# Minibinder design against a peptidase inhibitor family I36 protein

The target is a peptidase inhibitor family I36 protein from *Actinoplanes campanulatus*.

Target sequence: MAAVVGVSSPAFAIHQPDPFSCSWNRTFGSGDFLWLKILQTNPSAPWTPLCFVDAGSAWDLNVRSVVGLHTGNNAGIIGSDTVLWAFPKWHDDFTNYGTVRHLTIYS

Starting binder sequence: MSRKARELIERIIEEVKDEMSEEQLRELRRALRFWARNAKKALKKGKKPKIAIPLDPETGEVREYNVPKDVFDGEEDEQ

Predicted starting complex, target first:
């Protein structure tokens, strides 16, 4: 456990930034975040982002209703119930992934 | 995991090794081994699981591999 000033978080690994950071990065950021596009049922927004950042693998995802992917400055691998895709950086699509079960972002 | 599934994974790795770094190939192999359970479940439900890997980032060309229905034949669920 690193103690720079008080208690710092452990070494960064793939994780989900909070919704404000996700929204900020989508609007003003440098492309460091990857996001899944989650289908919304309300008429004001067809989808909403679920962001991921930093290298690593998330093996126990259960993210339903994924209808797209934005990878930003991240390459990696996404796995759903029916598709495994090795995605490149700067990819943006509206592919129906269904339920995403795992995600890897390369270092 | 069945021998046919291991052979498919290694064939995919061999076919894309010139397009990916050693780290990326290591992660792809790990992800394919993990994802095999999802593919097996999809086949049992009558779905057609597939694998997609970019071959040429300049053209955007992608290689798709369908998972054969028989790839898990003879697999022992709990070894």
């Amino acid at each position: 456990m690193a103690a720079v000033v008080g208690v710092s978080s452990p070494a960064f690994a793939i994780h989900q930034p909070d919704p404000f950071s996700c929204s900020w990065n989508r609007t003003f950021g440098s492309g460091d975040f990857l996001w899944l596009k989650i289908l919304q049922t309300n008429p004001s927004a067809p989808w909403t982002p679920l962001c991921f950042v930093d290298a690593g693998s998330a093996w126990d995802l259960n993210v339903r209703s994924v209808v797209g992917l934005h990878t930003g400055n991240n390459a990696g691998i996404i796995g759903s119930d029916t598709v495994l895709w090795a995605f490149p950086k700067w990819h943006d699509d509206f592919t129906n992934y269904g339920t995403v079960r795992h995600l890897t972002i390369y270092s | 995991m069945s021998r046919k599934a291991r052979e498919l994974i290694e064939r995919i790795i061999e076919e894309v090794k010139d397009e990916m770094s050693e780290e990326q190939l290591r992660e792809l192999r790990r992800a394919l081994r993990f994802w095999a359970r999802n593919a097996k479940k999809a086949l049992k439900k009558g779905k057609k699981p597939k694998i997609a890997i970019p071959l040429d980032p300049e053209t955007g060309e992608v290689r798709e591999y369908n998972v054969p229905k028989d790839v898990f034949d003879g697999e022992e669920d709990e070894q």

All structures and binding effects here are computed predictions that experiments would have to confirm.

## 1. L55V/D56S

With L55V/D56S in place, predicted binding rises. Both positions lie in the binder's first strand, and neither holds a steady contact with the target before or after, so contacts do not explain the gain. The effect may be indirect, since valine favors strand conformations and serine removes a negative charge. Both changes are carried forward, and this mutant becomes the running best.

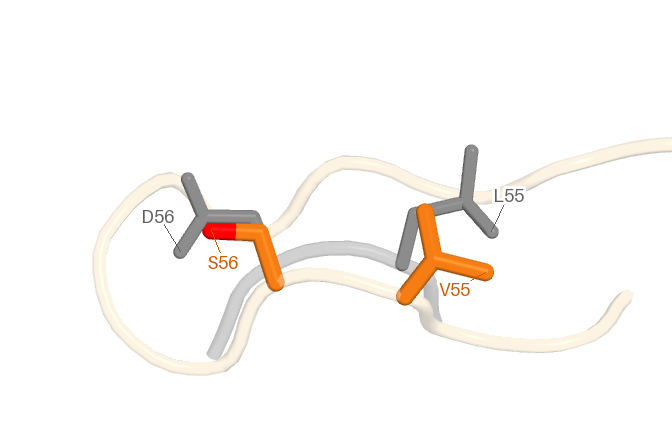
L55V/D56S, with old side chains in gray and new ones in orange; target residues, blue in the close-ups, are too distant to appear here. In every panel, a dashed line is a polar contact in that particular model; the discussion ignores those that don't recur across predictions.

## 2. K48R/I51T

With K48R/I51T, the binder is predicted to rank far below the running best. Binder K48, in a loop, only grazes target T82, while I51 in the first strand rests against target L84. The mutant has no reliable modelled pose. Threonine puts a polar hydroxyl into a hydrophobic contact, a plausible cost, although the arginine may also contribute.

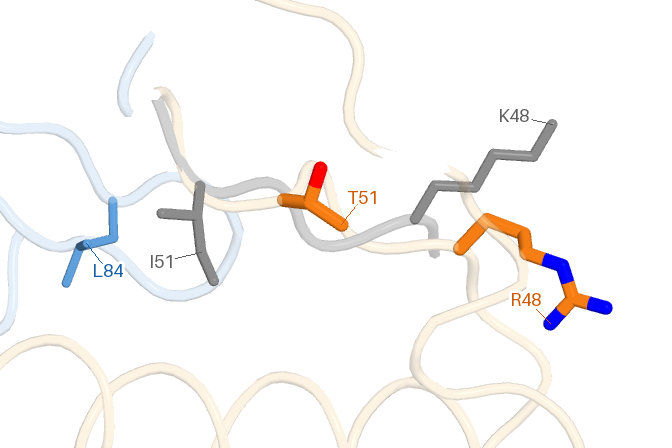
K48R/I51T, shown with target L84.

## 3. F34L/K48E

F34L/K48E brings a large loss in predicted binding. In the running best, F34 on the binder's second helix lies against target W59 and H102; the mutant cannot be placed with confidence. Leucine may be a poorer partner for these aromatic rings, but the charge reversal at binder position 48 could also be responsible.

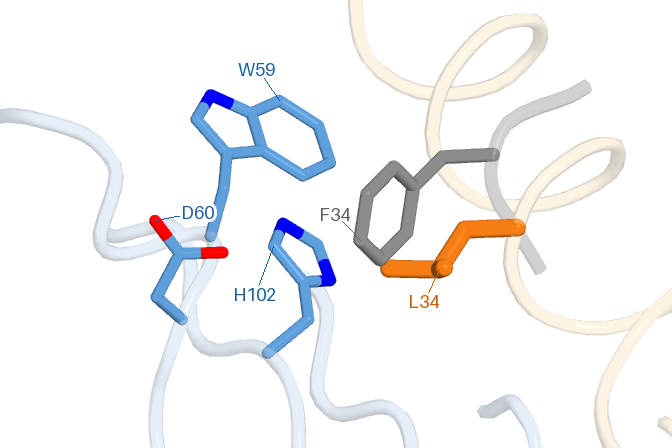
F34L, shown with target W59, D60 and H102.

## 4. Q24V/L28A

With Q24V/L28A included, the binder is expected to underperform the running best by a wide margin. Both positions are on the second helix, where Q24 meets target Y106 and L28 meets target I77. No dependable pose remains. Alanine may leave a gap beside I77, and valine is both shorter than glutamine and less suited to a helix.

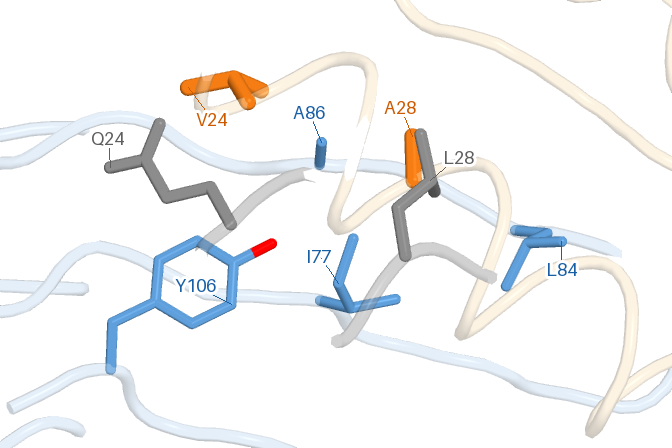
Q24V/L28A, shown with target I77, L84, A86 and Y106.

## 5. K47A/I51V

Following K47A/I51V, the binder is predicted to bind about as tightly as the running best. The loop contact from binder position 47 to target T82 fades to a light touch, V51 still reaches target L84, and binder K50 gains contact with target V83. Valine has the shape of threonine without its hydroxyl, which suggests that position 51 needs a nonpolar side chain. Neither change is kept.

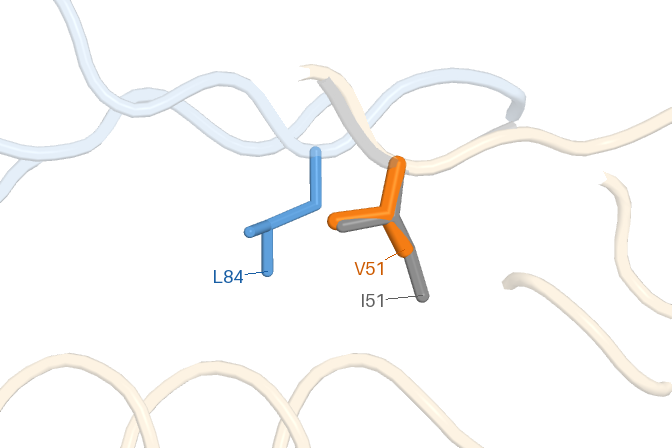
I51V, shown with target L84.

## 6. E23D

E23D leaves predicted affinity essentially as it is. Binder E23, on the second helix, hydrogen-bonds to target S107, including its backbone, whereas the shorter aspartate makes no lasting contact. These bonds to the last residue of the target chain apparently contribute little. The running best retains E23.

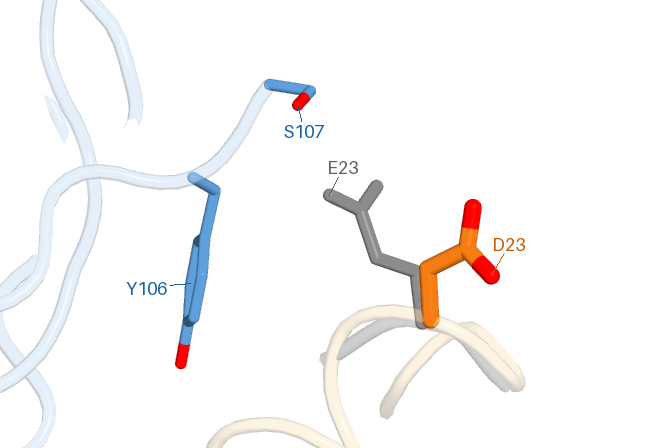
E23D, shown with target Y106 and S107.

## 7. L32F/P49I

With L32F/P49I in place, modelled binding falls. Binder F32 in the second helix still contacts target L84, and I49 in the loop still contacts target T82. Elsewhere, binder F34 gains target R101, but the helix loses the E23 hydrogen bond to target S107, the E27 contact with target Y106 and the N38 contact with target D81. A bulkier side chain or a looser loop may shift how the helix sits.

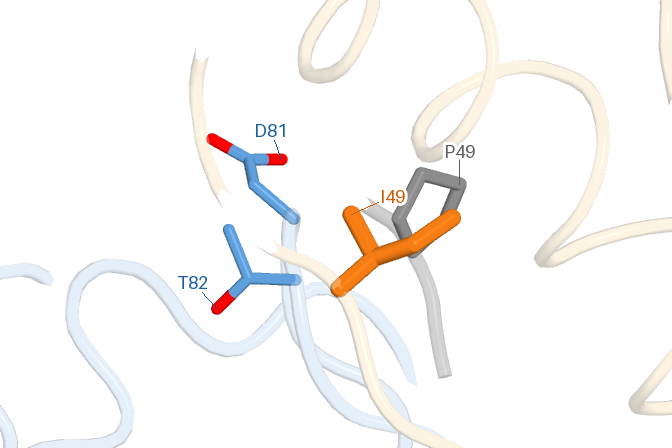
P49I, shown with target D81 and T82.

## 8. K50F

With K50F, the binder likely ranks below the running best in predicted binding. Position 50, in the first strand, keeps its backbone hydrogen bonds to target T82 and L84. The new ring contacts target V83, and binder P54 and V62 gain contacts with target W85. The contacts therefore do not account for the loss, and added hydrophobic packing is not necessarily a benefit.

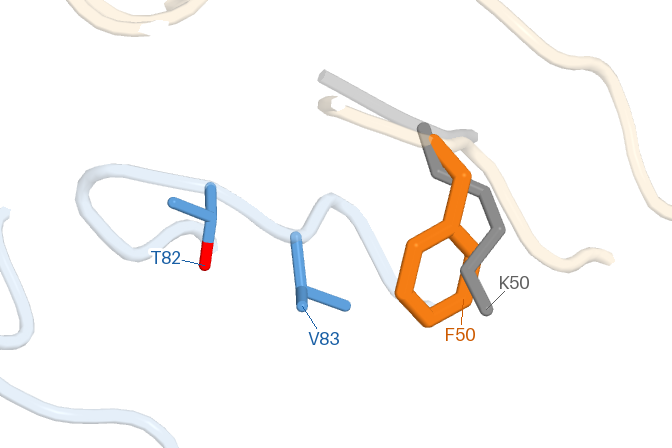
K50F, shown with target T82 and V83.

## 9. Q24E/A42G

The predicted consequence of Q24E/A42G is a large loss in complex formation. Binder E24 still lies against target Y106, but G42 gives up the alanine's faint contact with target D81 and T82. Binder W35 also loses target T82, and N38 loses target D81. Glycine may destabilize this end of the second helix, though the new charge at position 24 cannot be ruled out.

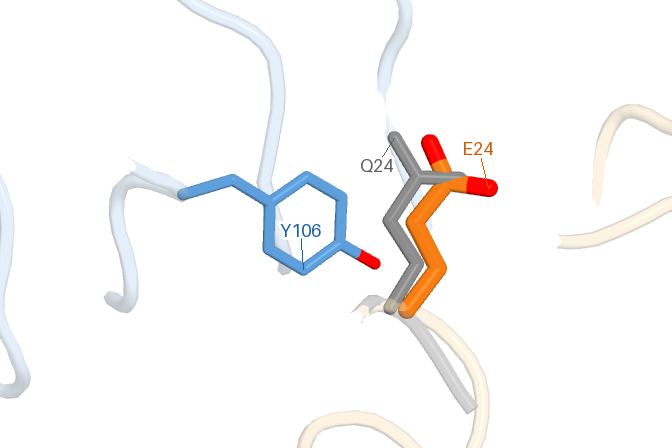
Q24E, shown with target Y106.

## 10. P49V

As long as P49V is included, the binder is expected to underperform the running best. Valine preserves the loop's contact with target T82 and binder K50 gains target V83, but N38 loses target D81, as it does in mutant 7. Proline's constrained backbone may hold the loop and the neighboring helix in position. Its removal could thus explain part of that earlier loss too.

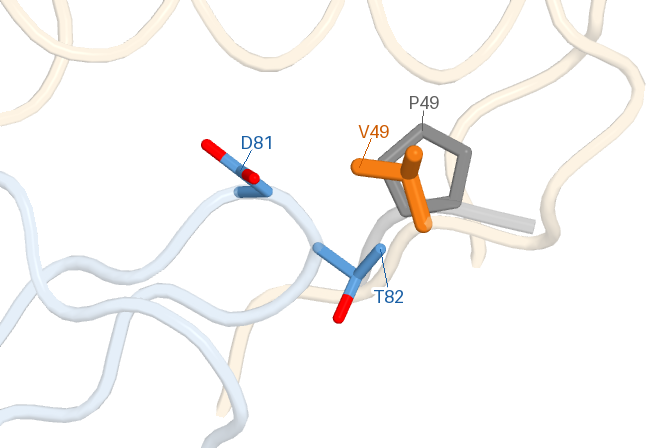
P49V, shown with target D81 and T82.

## 11. Q24A/L28I

Following Q24A/L28I, the binder is predicted to bind far less tightly. The helix contacts from position 24 to target Y106 and from position 28 to target I77 give way to an uncertain pose. Isoleucine matches leucine in size, so either its different branching or the truncation of Q24 may be poorly tolerated. As in mutant 4, the two effects cannot be separated.

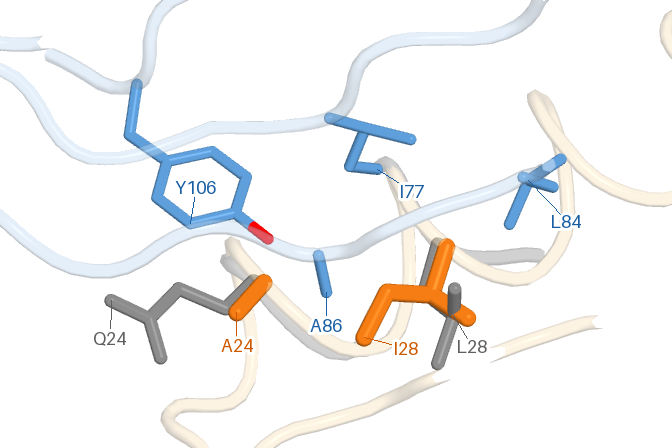
Q24A/L28I, shown with target I77, L84, A86 and Y106.

## 12. L32G

L32G greatly weakens predicted affinity. Binder L32 normally sits against target L84, and without it no convincing pose is found. This single change shows that position 32 matters in the prediction, probably because glycine both removes hydrophobic packing and weakens the helix.

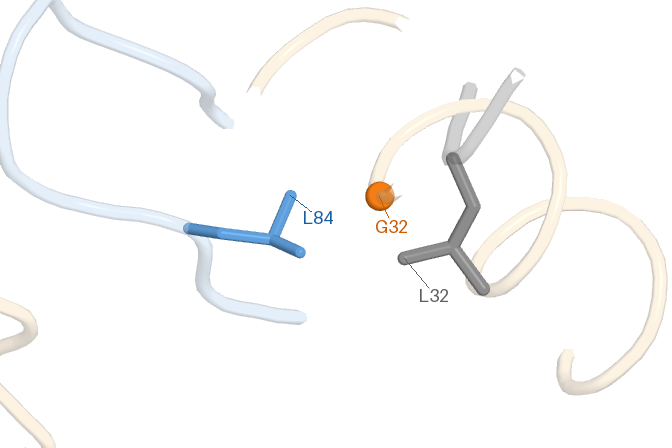
L32G, shown with target L84.

## 13. K48A/I51F

With K48A/I51F in place, computed binding falls sharply. The light touch of binder K48 on target T82 and the packing of I51 against target L84 are replaced by an unreliable pose. Phenylalanine may be too bulky for a site that accepts isoleucine or valine. However, mutants 2 and 3 also replace K48, so that lysine may matter more than its contact suggests.

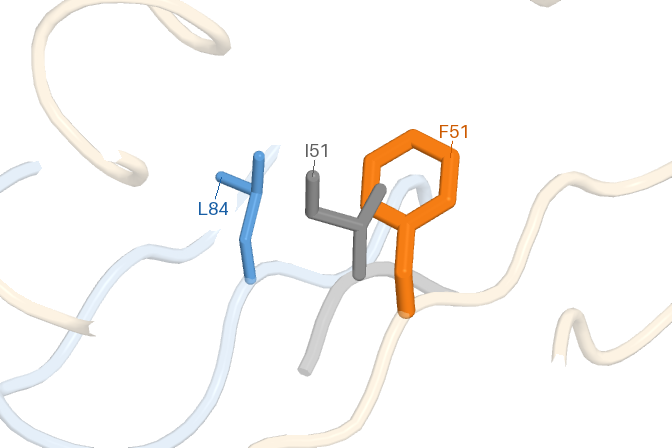
I51F, shown with target L84.

## 14. P54F

With P54F, the binder is predicted to rank above the running best. Proline in the first strand only rests against target A86, whereas phenylalanine forms a backbone hydrogen bond with A86 and packs against target W85 and P88. Binder V62, in the second strand, also gains target W85. Proline has no backbone NH, so replacing it probably lets the strand pairing extend while adding a larger nonpolar surface. P54F is carried forward into the new running best.

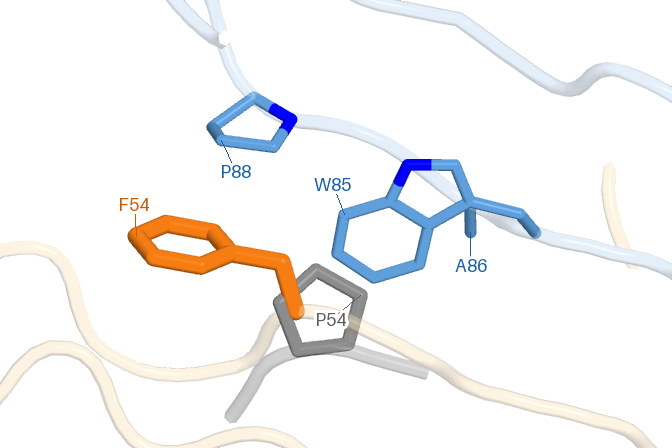
P54F, shown with target W85, A86 and P88.

## 15. N38R/F54Y

N38R/F54Y makes no appreciable difference to predicted binding. Binder Y54 reproduces the phenylalanine's packing on target W85 and P88 and its backbone bond to target A86. On the second helix, R38 adds a salt bridge to target D81, which N38 already touches, but also approaches the positive charge of target R101. Attraction and repulsion may cancel. Neither change is adopted.

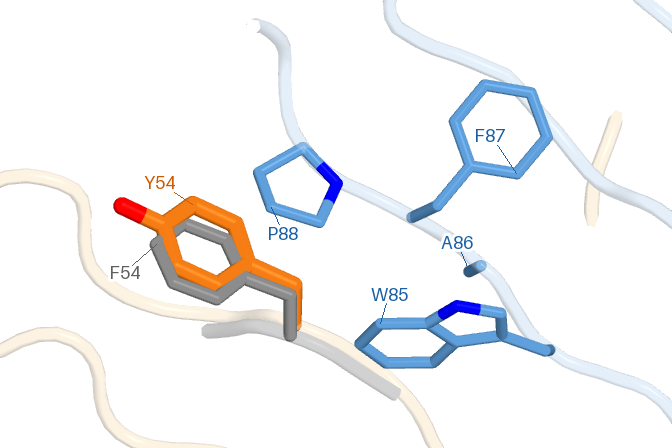
F54Y, shown with target W85, A86, F87 and P88.

## 16. L28W/F34L

With L28W/F34L included, the binder is expected to fall far short of the running best. Binder W28 extends beyond target I77 to L84 and A86, while L34 keeps target W59 and H102. Binder E27 gains a hydrogen bond to target S57 and A31 gains target W59, but E27 loses target T104 and Y106, and E23 loses its bond to the backbone of target S107. The large indole may displace the helix, although F34L also appears in mutant 3 and may share responsibility.

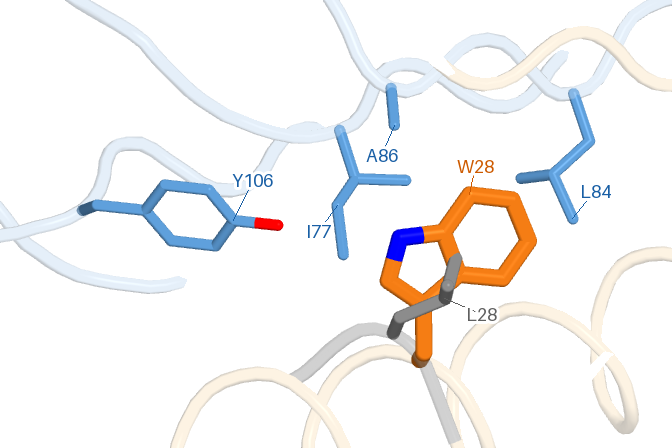
L28W, shown with target I77, L84, A86 and Y106.

## 17. K47G/F54M

Following K47G/F54M, the binder is predicted to bind about as tightly as the running best. Binder G47 loses target T82, and P57 gains target P88. M54 retains the packing on target W85 and P88 and the backbone bond to target A86, suggesting that position 54 does not require an aromatic ring. As in mutant 5, the K47 side chain seems dispensable. The running best is unchanged.

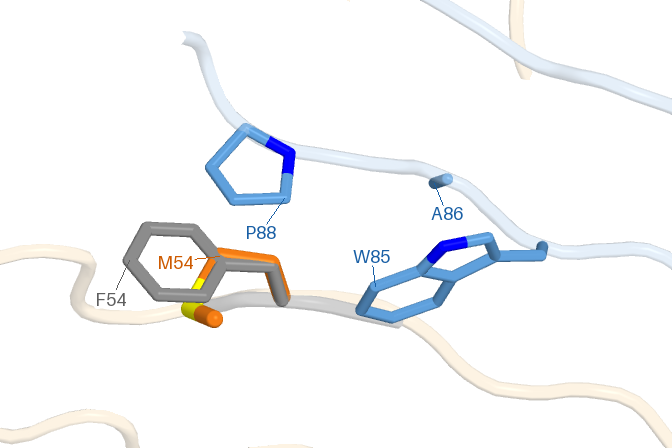
F54M, shown with target W85, A86 and P88.

## 18. K50M/I53N

K50M/I53N severely weakens predicted affinity. In the first strand, binder K50 pairs through its backbone with target T82 and L84, and I53 contacts target A86; the mutant has no trustworthy pose. Asparagine is polar and a poor strand former, so it may disrupt this pairing. Loss of the lysine may also count, given the result for K50F.

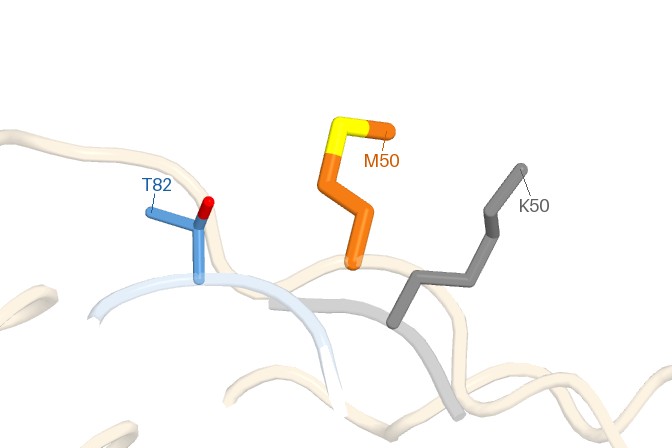
K50M in the mutant laid onto the earlier design's pose, shown with target T82.

## Final design

The best design is mutant 14, which carries P54F/L55V/D56S. It is predicted to bind far better than the starting design, with a confidently modelled interface.

Final binder sequence: MSRKARELIERIIEEVKDEMSEEQLRELRRALRFWARNAKKALKKGKKPKIAIFVSPETGEVREYNVPKDVFDGEEDEQ

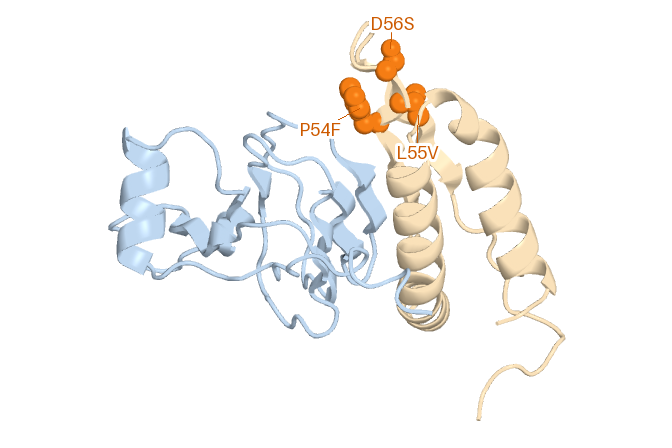
The final complex, with the target in pale blue, the binder in pale orange and side chains that differ from the start as orange spheres.

## What the target wants from a binder

The predictions favor a strand that pairs with the backbone of target T82, L84 and A86 through binder positions 50, 52 and 54. Position 54 does best with a backbone NH and a sizable hydrophobic side chain against target W85 and P88: phenylalanine, with tyrosine and methionine apparently comparable. Medium or small aliphatic residues suit position 51, and I53, V55 and S56 are best retained.

Alongside the strand, the favored helix places leucines at binder positions 28 and 32 against target I77 and L84, F34 against target W59 and H102, and Q24 against target Y106. Binder W35, never varied, covers target G79 and T82 to L84 and hydrogen-bonds to the backbone of target S80 and V83. Binder E23 and K47 appear to matter little.

The predictions disfavor proline at binder position 54, glycine at 32, valine at 49 and phenylalanine at 50. Paired changes also argue, less conclusively, against glycine at 42, polar or bulky residues at 51, and replacement of Q24, L28, F34 or K48.